A leucine on a loop of the target, a type II toxin-antitoxin system RelE/ParE family toxin from Bacillota, was the landmark of this site: two helices of the starting minibinder closed around it.

Target sequence: MEKKLVFEYIRDSDGTSEFEKFLDSMPLKDAAKLLAVIEKTEKYGLLVAAQNQWVKKLESNLFELRSKVGSNIQRAIYFHVVGDRYIITHGFTKKTQKTPEPEKKRARETRDRFLKEENNGNSKSK

Starting binder sequence: QSFDEFIENATPAQLLEIIIRYLGGQPGRNVDDILDILVRFFKAIIATIKNPAEQEQLREDFKDKSKKYIKDITEEQLAKAMKAIQ

Predicted starting complex, target first:
């Protein structure tokens, strides 16, 4: 499969991640749909993803992936690194119309920490 | 059939394949941690299936898709996961 971009997600040195815990906390169909949205965004690119409302810009270099199964609304916040490389910071279940400011703050701090470490080395230094 | 309709009508095996494919394709991922997550998803799904033949087919799908998508999975790791979902 030819991909236009690649999503990875933040991981700790022991291989665990907040995004994986999030996936593990929800029903199978909800998790599968969110991951399918991610795969389609990788395949078709951000313009097509935006046209299908799979993604939305939150602020400068902070975006969300969007998925819904019934009344269950899932979001995954991501940022751009370089070229076709994108990183998901974490996910959450949305209970309001707007993405809560604490979730944006959490993602912003995670992004800033990641990019600082990329400039100082690679993911092995974590 | 639209993407939303595909997901809504997807079989347990199709949903599980999506999860295995995405997690198994993550670079540098710890295989044991991936399998722990997948085993939990599998157990949640299989608990909803009463037909023994469907249960066995889902176990074979889990085995086949895990071998296909999880990079660097060893036979020992796969055998342990298969034992956990028996």
């Amino acid at each position: 499969m030819e991909k236009k971009l690649v999503f990875e997600y933040i991981r700790d040195s022991d291989g665990t991640s907040e995004f994986e815990k999030f996936l593990d906390s929800m029903p199978l169909k909800d998790a599968a749909k969110l991951l399918a949205v991610i795969e389609k965004t990788e395949k078709y690119g951000l313009l097509v993803a935006a046209q299908n409302q799979w993604v939305k810009k939150l602020e400068s270099n902070l975006f969300e992936l969007r998925s819904k199964v019934g009344s269950n609304i899932q979001r995954a916040i991501y940022f751009h690194v370089v070229g076709d490389r994108y990183i998901i910071t974490h996910g959450f279940t949305k209970k309001t119309q707007k993405t809560p400011e604490p979730e944006k703050k959490r993602a912003r701090e995670t992004r800033d920490r990641f990019l600082k470490e990329e400039n100082n080395g690679n993911s092995k230094s974590k | 059939q639209s993407f939303d309709e595909f997901i809504e009508n997807a079989t347990p095996a199709q949903l599980l394949e999506i999860i295995i494919r995405y997690l198994g394709g993550q670079p540098g991922r710890n295989v044991d941690d991936i399998l722990d997550i997948l085993v939990r998803f599998f157990k949640a799904i299989i608990a909803t299936i009463k037909n023994p033949a469907e249960q066995e087919q889902l176990r074979e799908d889990f085995k086949d898709k895990s071998k296909k998508y999880i990079k660097d999975i060893t036979e020992e790791q796969l055998a342990k996961a298969m034992k956990a979902i028996q």

That residue, Leu28, led into a target helix presenting Ala32, Leu35 and Ala36 between charged side chains. The structures and effects described here were all computed, with each predicted complex judged at its interface, and none was measured. Each step altered the best design so far, the parent.

## Step 1: I7E

With I7E, in the binder's first helix, predicted affinity fell. Ile7 had rested against target Lys29 and Lys33. Glutamate formed a salt bridge to Lys33 and a backbone hydrogen bond to Lys29, but binder Glu8 lost its own bond to Lys29. An exposed ion pair may have been poor compensation for nonpolar packing.

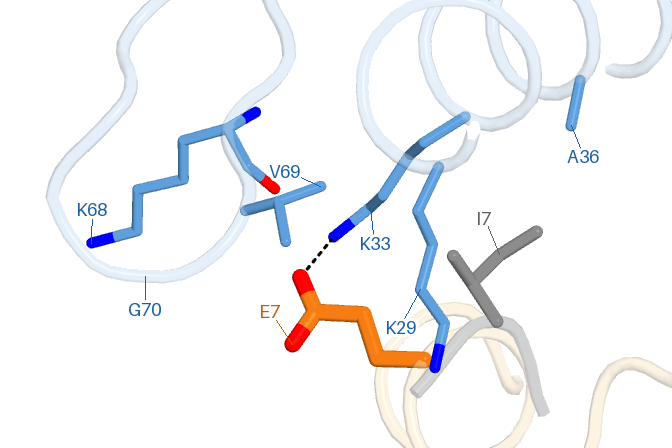
I7E near target Lys29, Lys33 and Ala36, with the old side chain gray, the new one orange and target residues blue. These views use one predicted model apiece and draw its polar contacts as dashes; some don't hold up in repeat predictions, and the text doesn't count them.

## Step 2: Y22Q

The second-helix swap Y22Q came out ahead in the prediction and became the parent. Tyrosine had bonded to the backbone of target Phe7 and leaned on Leu35 and Ile38. Glutamine kept Leu35 and hydrogen-bonded to Glu39, while binder Gln26 gained a bond to the backbone of target Tyr9. The slimmer amide probably suited this partly polar edge.

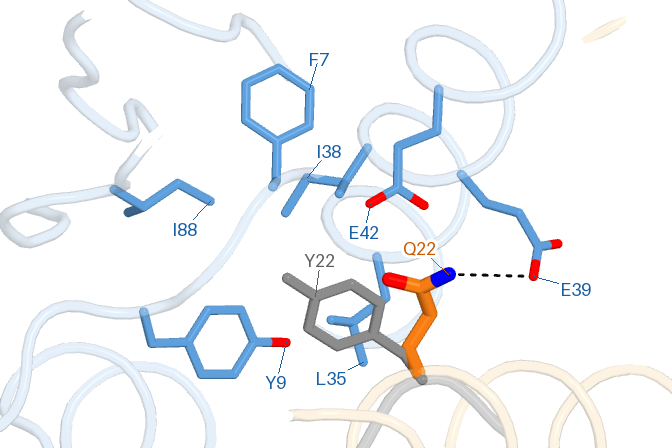
Y22Q among target Phe7, Tyr9, Leu35, Ile38 and Glu39.

## Step 3: R40K

R40K, in the third helix, underperformed in silico. Both side chains formed a salt bridge with target Asp24, so the contacts offered no clear explanation. Arginine's broad guanidinium group may have provided better hydrogen-bonding geometry than lysine's amine.

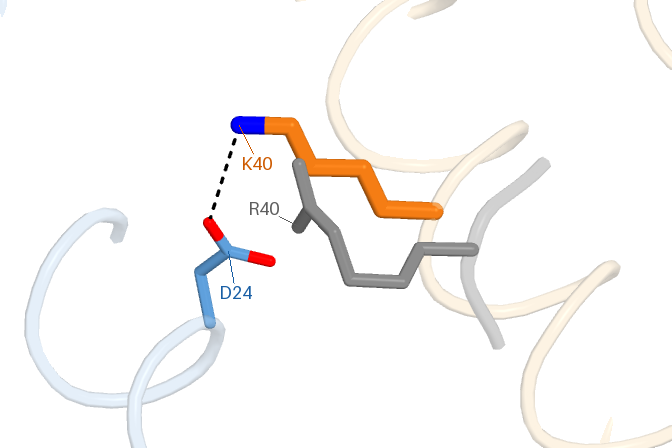
R40K beside target Asp24.

## Step 4: I7V+Q22F

The modelled interaction got weaker with I7V+Q22F. Valine still touched target Lys33. Phenylalanine reached target Tyr9, Phe19, Leu35 and Ile38 but gave up the Glu39 hydrogen bond, and binder Gln26 lost its bond to target Tyr9. Those polar losses may have outweighed the added packing, though neither swap was tested alone.

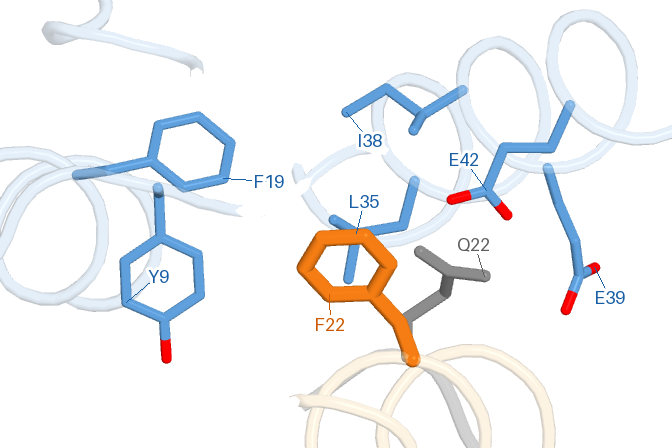
Q22F among target Tyr9, Phe19, Leu35, Ile38 and Glu39.

## Step 5: I7R+Q26H

I7R+Q26H sent predicted affinity sharply down. Arginine lost the contact with target Lys33, plausibly repelled by that lysine-rich patch. In the binder's loop, Gln26 had bonded to the backbone of target Phe7 and Tyr9 and lain against Glu8 and Tyr9; histidine kept only the Phe7 bond. Either change could have driven the drop.

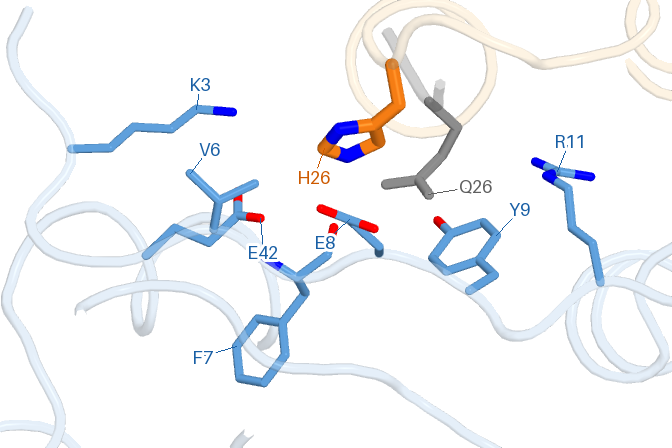
Q26H beside target Phe7, Glu8 and Tyr9.

## Step 6: F41L

F41L came out behind in the prediction. From the third helix, Phe41 had covered target Leu28 and Ala31, whereas leucine only grazed Leu23, Asp24 and Leu28. Binder Gln22 also lost its bond to target Glu39. Hydrophobic character alone apparently could not replace the ring.

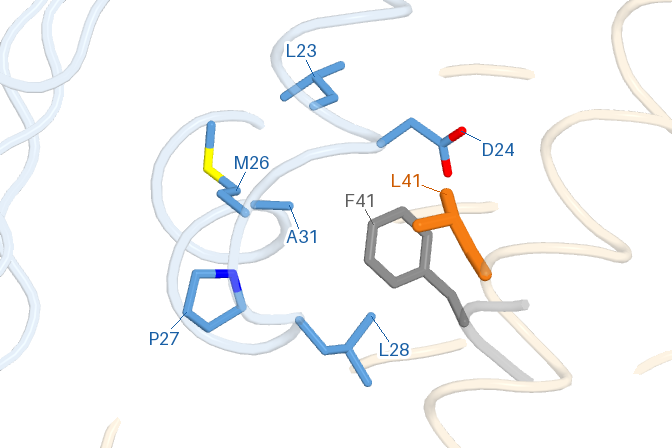
F41L facing target Leu23, Asp24, Leu28 and Ala31.

## Step 7: F3L+N51S

Predicted affinity rose with F3L+N51S, and both swaps were carried forward. In the first helix, Leu3 retained target Ala36 and Val37 but dropped phenylalanine's contacts with Lys33 and Lys40, while binder Ile7 gained target Lys29 and Ala32. Loop position 51 had no lasting target contact before or after. The smaller leucine may have let the helix settle, but its share could not be separated from serine's.

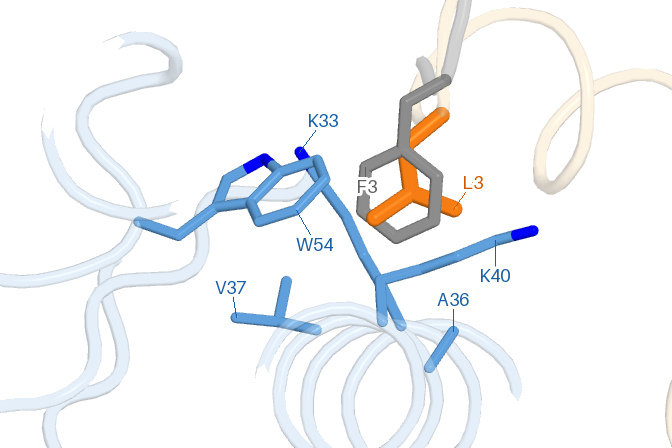
F3L near target Lys33, Ala36, Val37 and Lys40.

## Step 8: R29A+I34E

R29A+I34E left the modelled interaction essentially unchanged. Loop position 29 only skimmed the target as either residue. Binder Ile34 had touched target Glu20; glutamate formed a salt bridge with target Arg11 but sat near Glu20's like charge, so attraction and repulsion may have cancelled. The parent stayed.

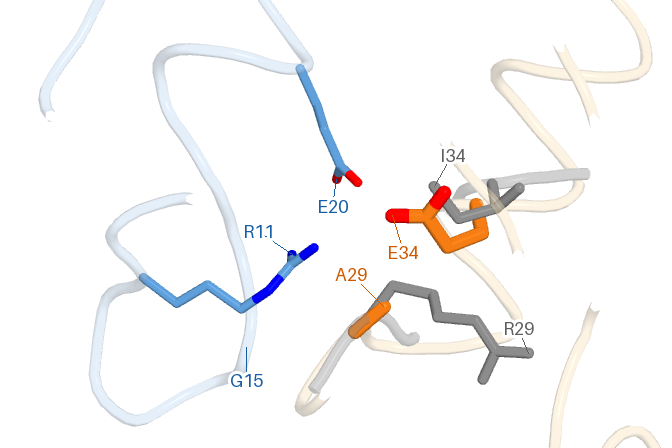
R29A+I34E near target Arg11, Gly15 and Glu20.

## Step 9: R29N+F41N

In the prediction, R29N+F41N finished about level with the parent and was not kept. Position 29 remained marginal, and Asn41 merely brushed target Asp24 and Leu28. The binder's second helix, however, gained packing against target Leu28 and Ala32, perhaps offsetting the missing ring. Similar gains had accompanied F41L, so the contacts did not fully explain the difference.

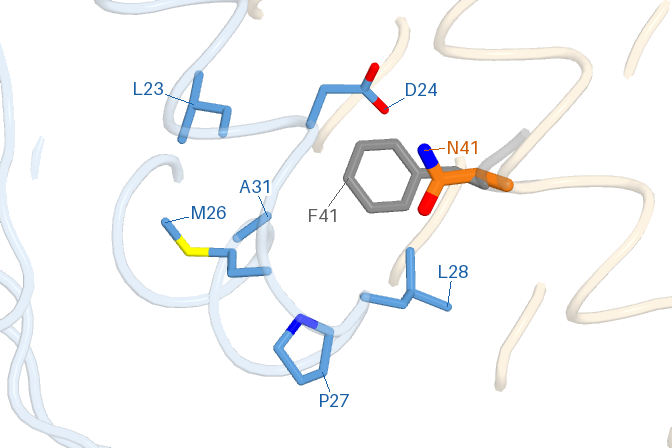
F41N facing target Asp24, Leu28 and Ala31.

## Step 10: R21H+G28Y

The pair R21H+G28Y underperformed in silico. Histidine reduced the second helix's salt bridge with target Glu39 to a hydrogen bond, and neighbouring binder Gln22 lost its bond to the same carboxylate. In the loop, Tyr28 reached target Arg11 and bonded to Glu20. Either that gain was too small or losing the flexible glycine may have carried its own cost.

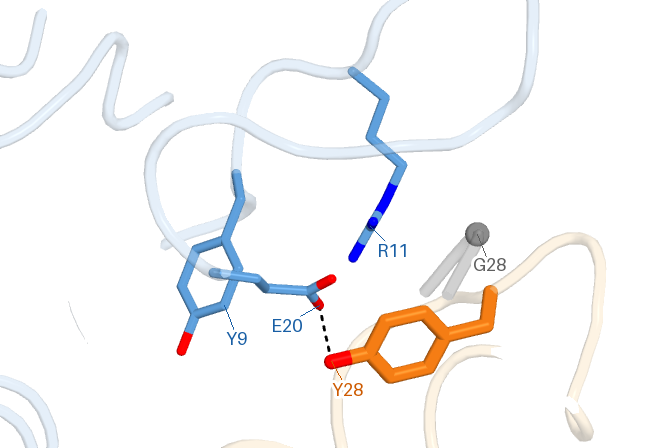
G28Y beside target Tyr9, Arg11 and Glu20.

## Step 11: R21N+F41Y

R21N+F41Y weakened the modelled interaction. Tyr41 kept target Leu28 and added hydrogen bonds to the backbone of target Leu23 and Asp24. Asn21, though, scarcely reached target Glu39, the bond from binder Gln22 vanished, and binder Ile19 left target Ala32 and Leu35. The second-helix losses plausibly dominated, whichever swap caused them.

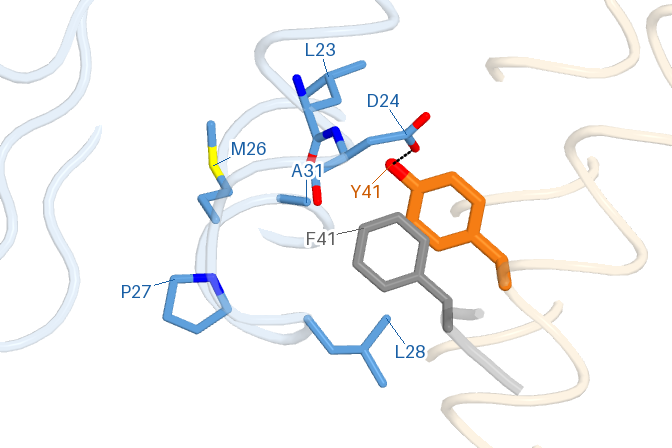
F41Y facing target Leu23, Asp24 and Leu28.

## Step 12: R21G+Q22L

Predicted affinity fell for R21G+Q22L. Leucine preserved the packing against target Leu35 and Glu39, but the two swaps removed both the salt bridge and the hydrogen bond to Glu39. Covering a carboxylate without a polar partner is probably costly, and glycine may also have loosened the helix.

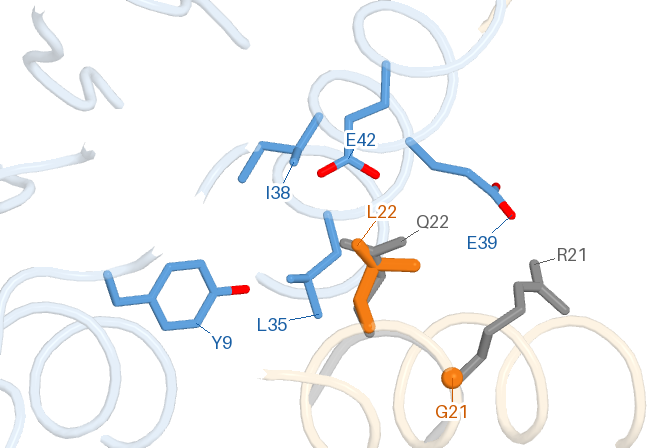
R21G+Q22L beside target Leu35 and Glu39.

## Step 13: E8D+R40L

E8D+R40L came out behind the parent in the prediction. Asp8 kept the bond to target Lys29, which ran through the binder's backbone. Arg40 was the likelier loss: in this parent it paired with target Asp24 and bonded to the backbone of Asp24 and Met26. Leucine's side chain could do neither and hardly met Asp24.

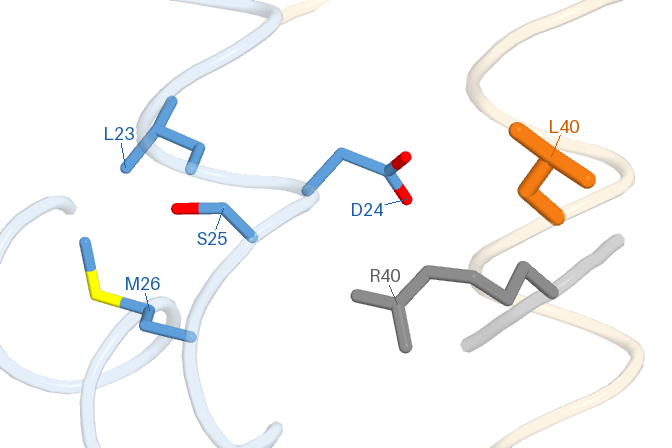
R40L beside target Asp24 and Met26.

## Step 14: L3V+R21E

With L3V+R21E, predicted affinity held about steady, and the parent was retained. Val3 added target Lys33, Lys40 and Trp54 to its contacts. Glu21 abandoned target Glu39, as did the hydrogen bond from binder Gln22, but found a salt bridge with target Lys3. The new partner or the wider packing may have compensated.

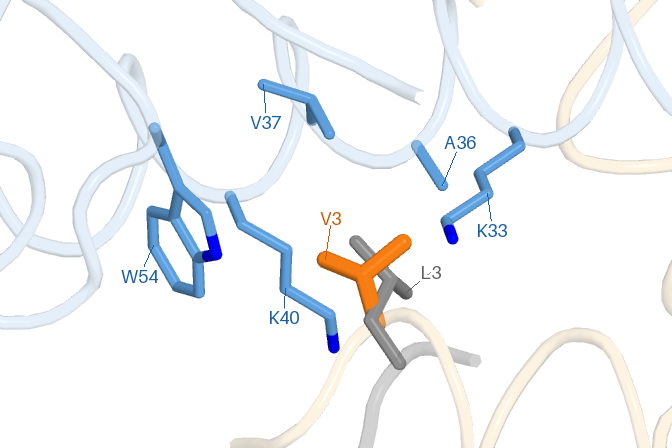
L3V among target Lys33, Ala36, Val37, Lys40 and Trp54.

## Step 15: L23W+R40H

The modelled interaction got much weaker with L23W+R40H. Binder Leu23 had rested on target Tyr9; tryptophan lay against target Glu20 and Leu23 instead, and the binder's loop lost its packing on target Glu8. His40 still touched target Asp24, but without the salt bridge or backbone bonds. Added bulk and lost polar contacts may both have contributed.

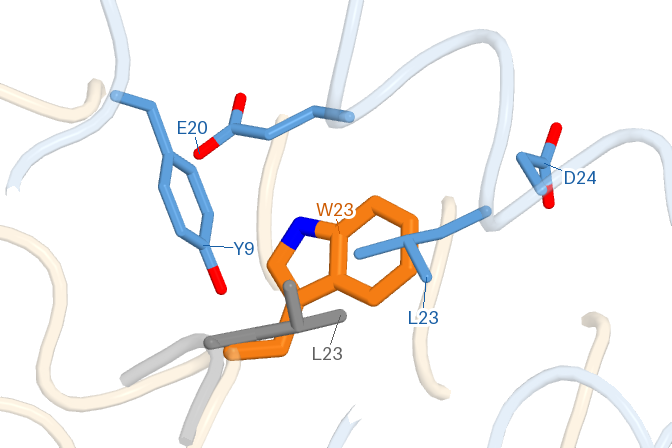
L23W near target Tyr9, Glu20 and Leu23.

## Step 16: A44E+I45G

A44E+I45G, in the third helix, outperformed the parent in silico and replaced it. Ala44 had made no stable contact, whereas glutamate lay against target Pro27 and Leu28 and hydrogen-bonded to the Leu28 backbone. Gly45 surrendered most of isoleucine's contact with Leu28, but binder Leu16 now reached it. The new bond was a plausible cause, although glycine may have made room.

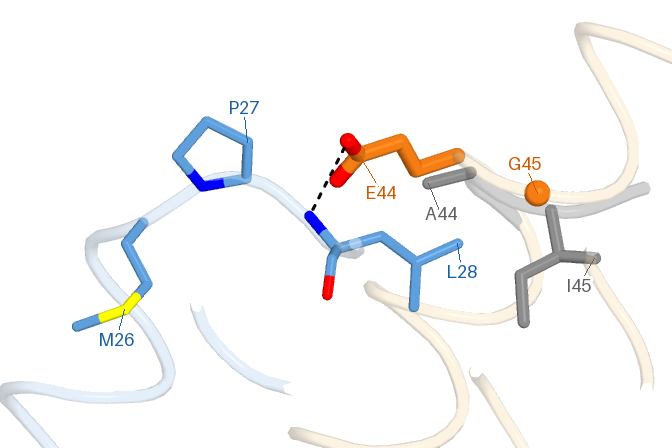
A44E+I45G beside target Met26, Pro27 and Leu28.

## Step 17: R29K+K50S

R29K+K50S made no appreciable difference to predicted affinity and was not adopted. Like arginine, the new lysine only brushed target Arg11 and Glu20, and binder loop position 50 had no steady partner in either form.

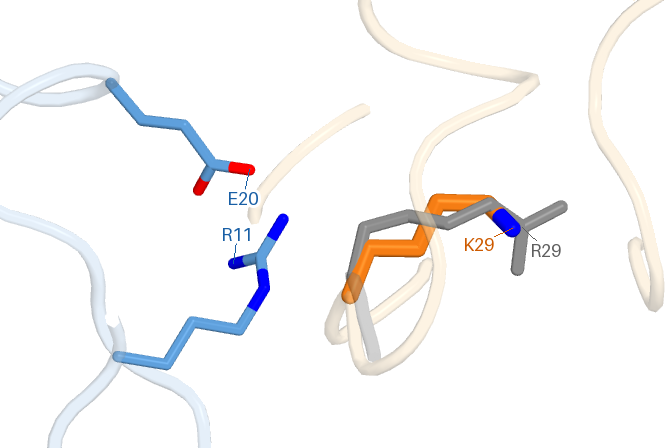
R29K near target Arg11 and Glu20.

## The resulting design

The best design came from step 16 and carried F3L+Y22Q+A44E+I45G+N51S. It came out far ahead of the start in the prediction, with a confidently modelled interface.

Final binder sequence: QSLDEFIENATPAQLLEIIIRQLGGQPGRNVDDILDILVRFFKEGIATIKSPAEQEQLREDFKDKSKKYIKDITEEQLAKAMKAIQ

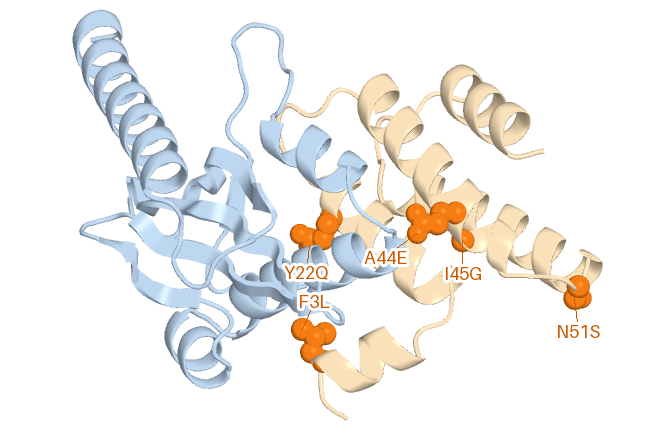
The whole final complex, with the target pale blue, the binder pale orange and side chains that differ from the start as orange spheres.

## What this target wants

The predictions favored a nonpolar centre, with binder Leu15, Leu16, Ile18 and Ile19 covering the target from Leu28 to Ala36, flanked by aliphatic side chains at positions 3 and 7. Phenylalanine remained the choice at binder position 41, where leucine fell short, although asparagine was tolerated in one pairing.

Around that centre, they favored well-matched polar groups: Gln22 for target Glu39, Gln26 for the strand backbone at target Phe7 and Tyr9, Arg40 for target Asp24 and its nearby backbone, and Glu44, alongside Gly45, for the backbone of target Leu28. Binder position 21 seemed to want a salt bridge, whether from arginine to target Glu39 or, alongside Val3, from glutamate to target Lys3. Binder position 29 appeared permissive.

The computed results argued against charge at binder position 7, aromatic or purely nonpolar residues at 22, and replacing Arg40, even with lysine. Histidine at 26, tryptophan at 23 and tyrosine at 28 were also suspect, though each was seen only with a second swap.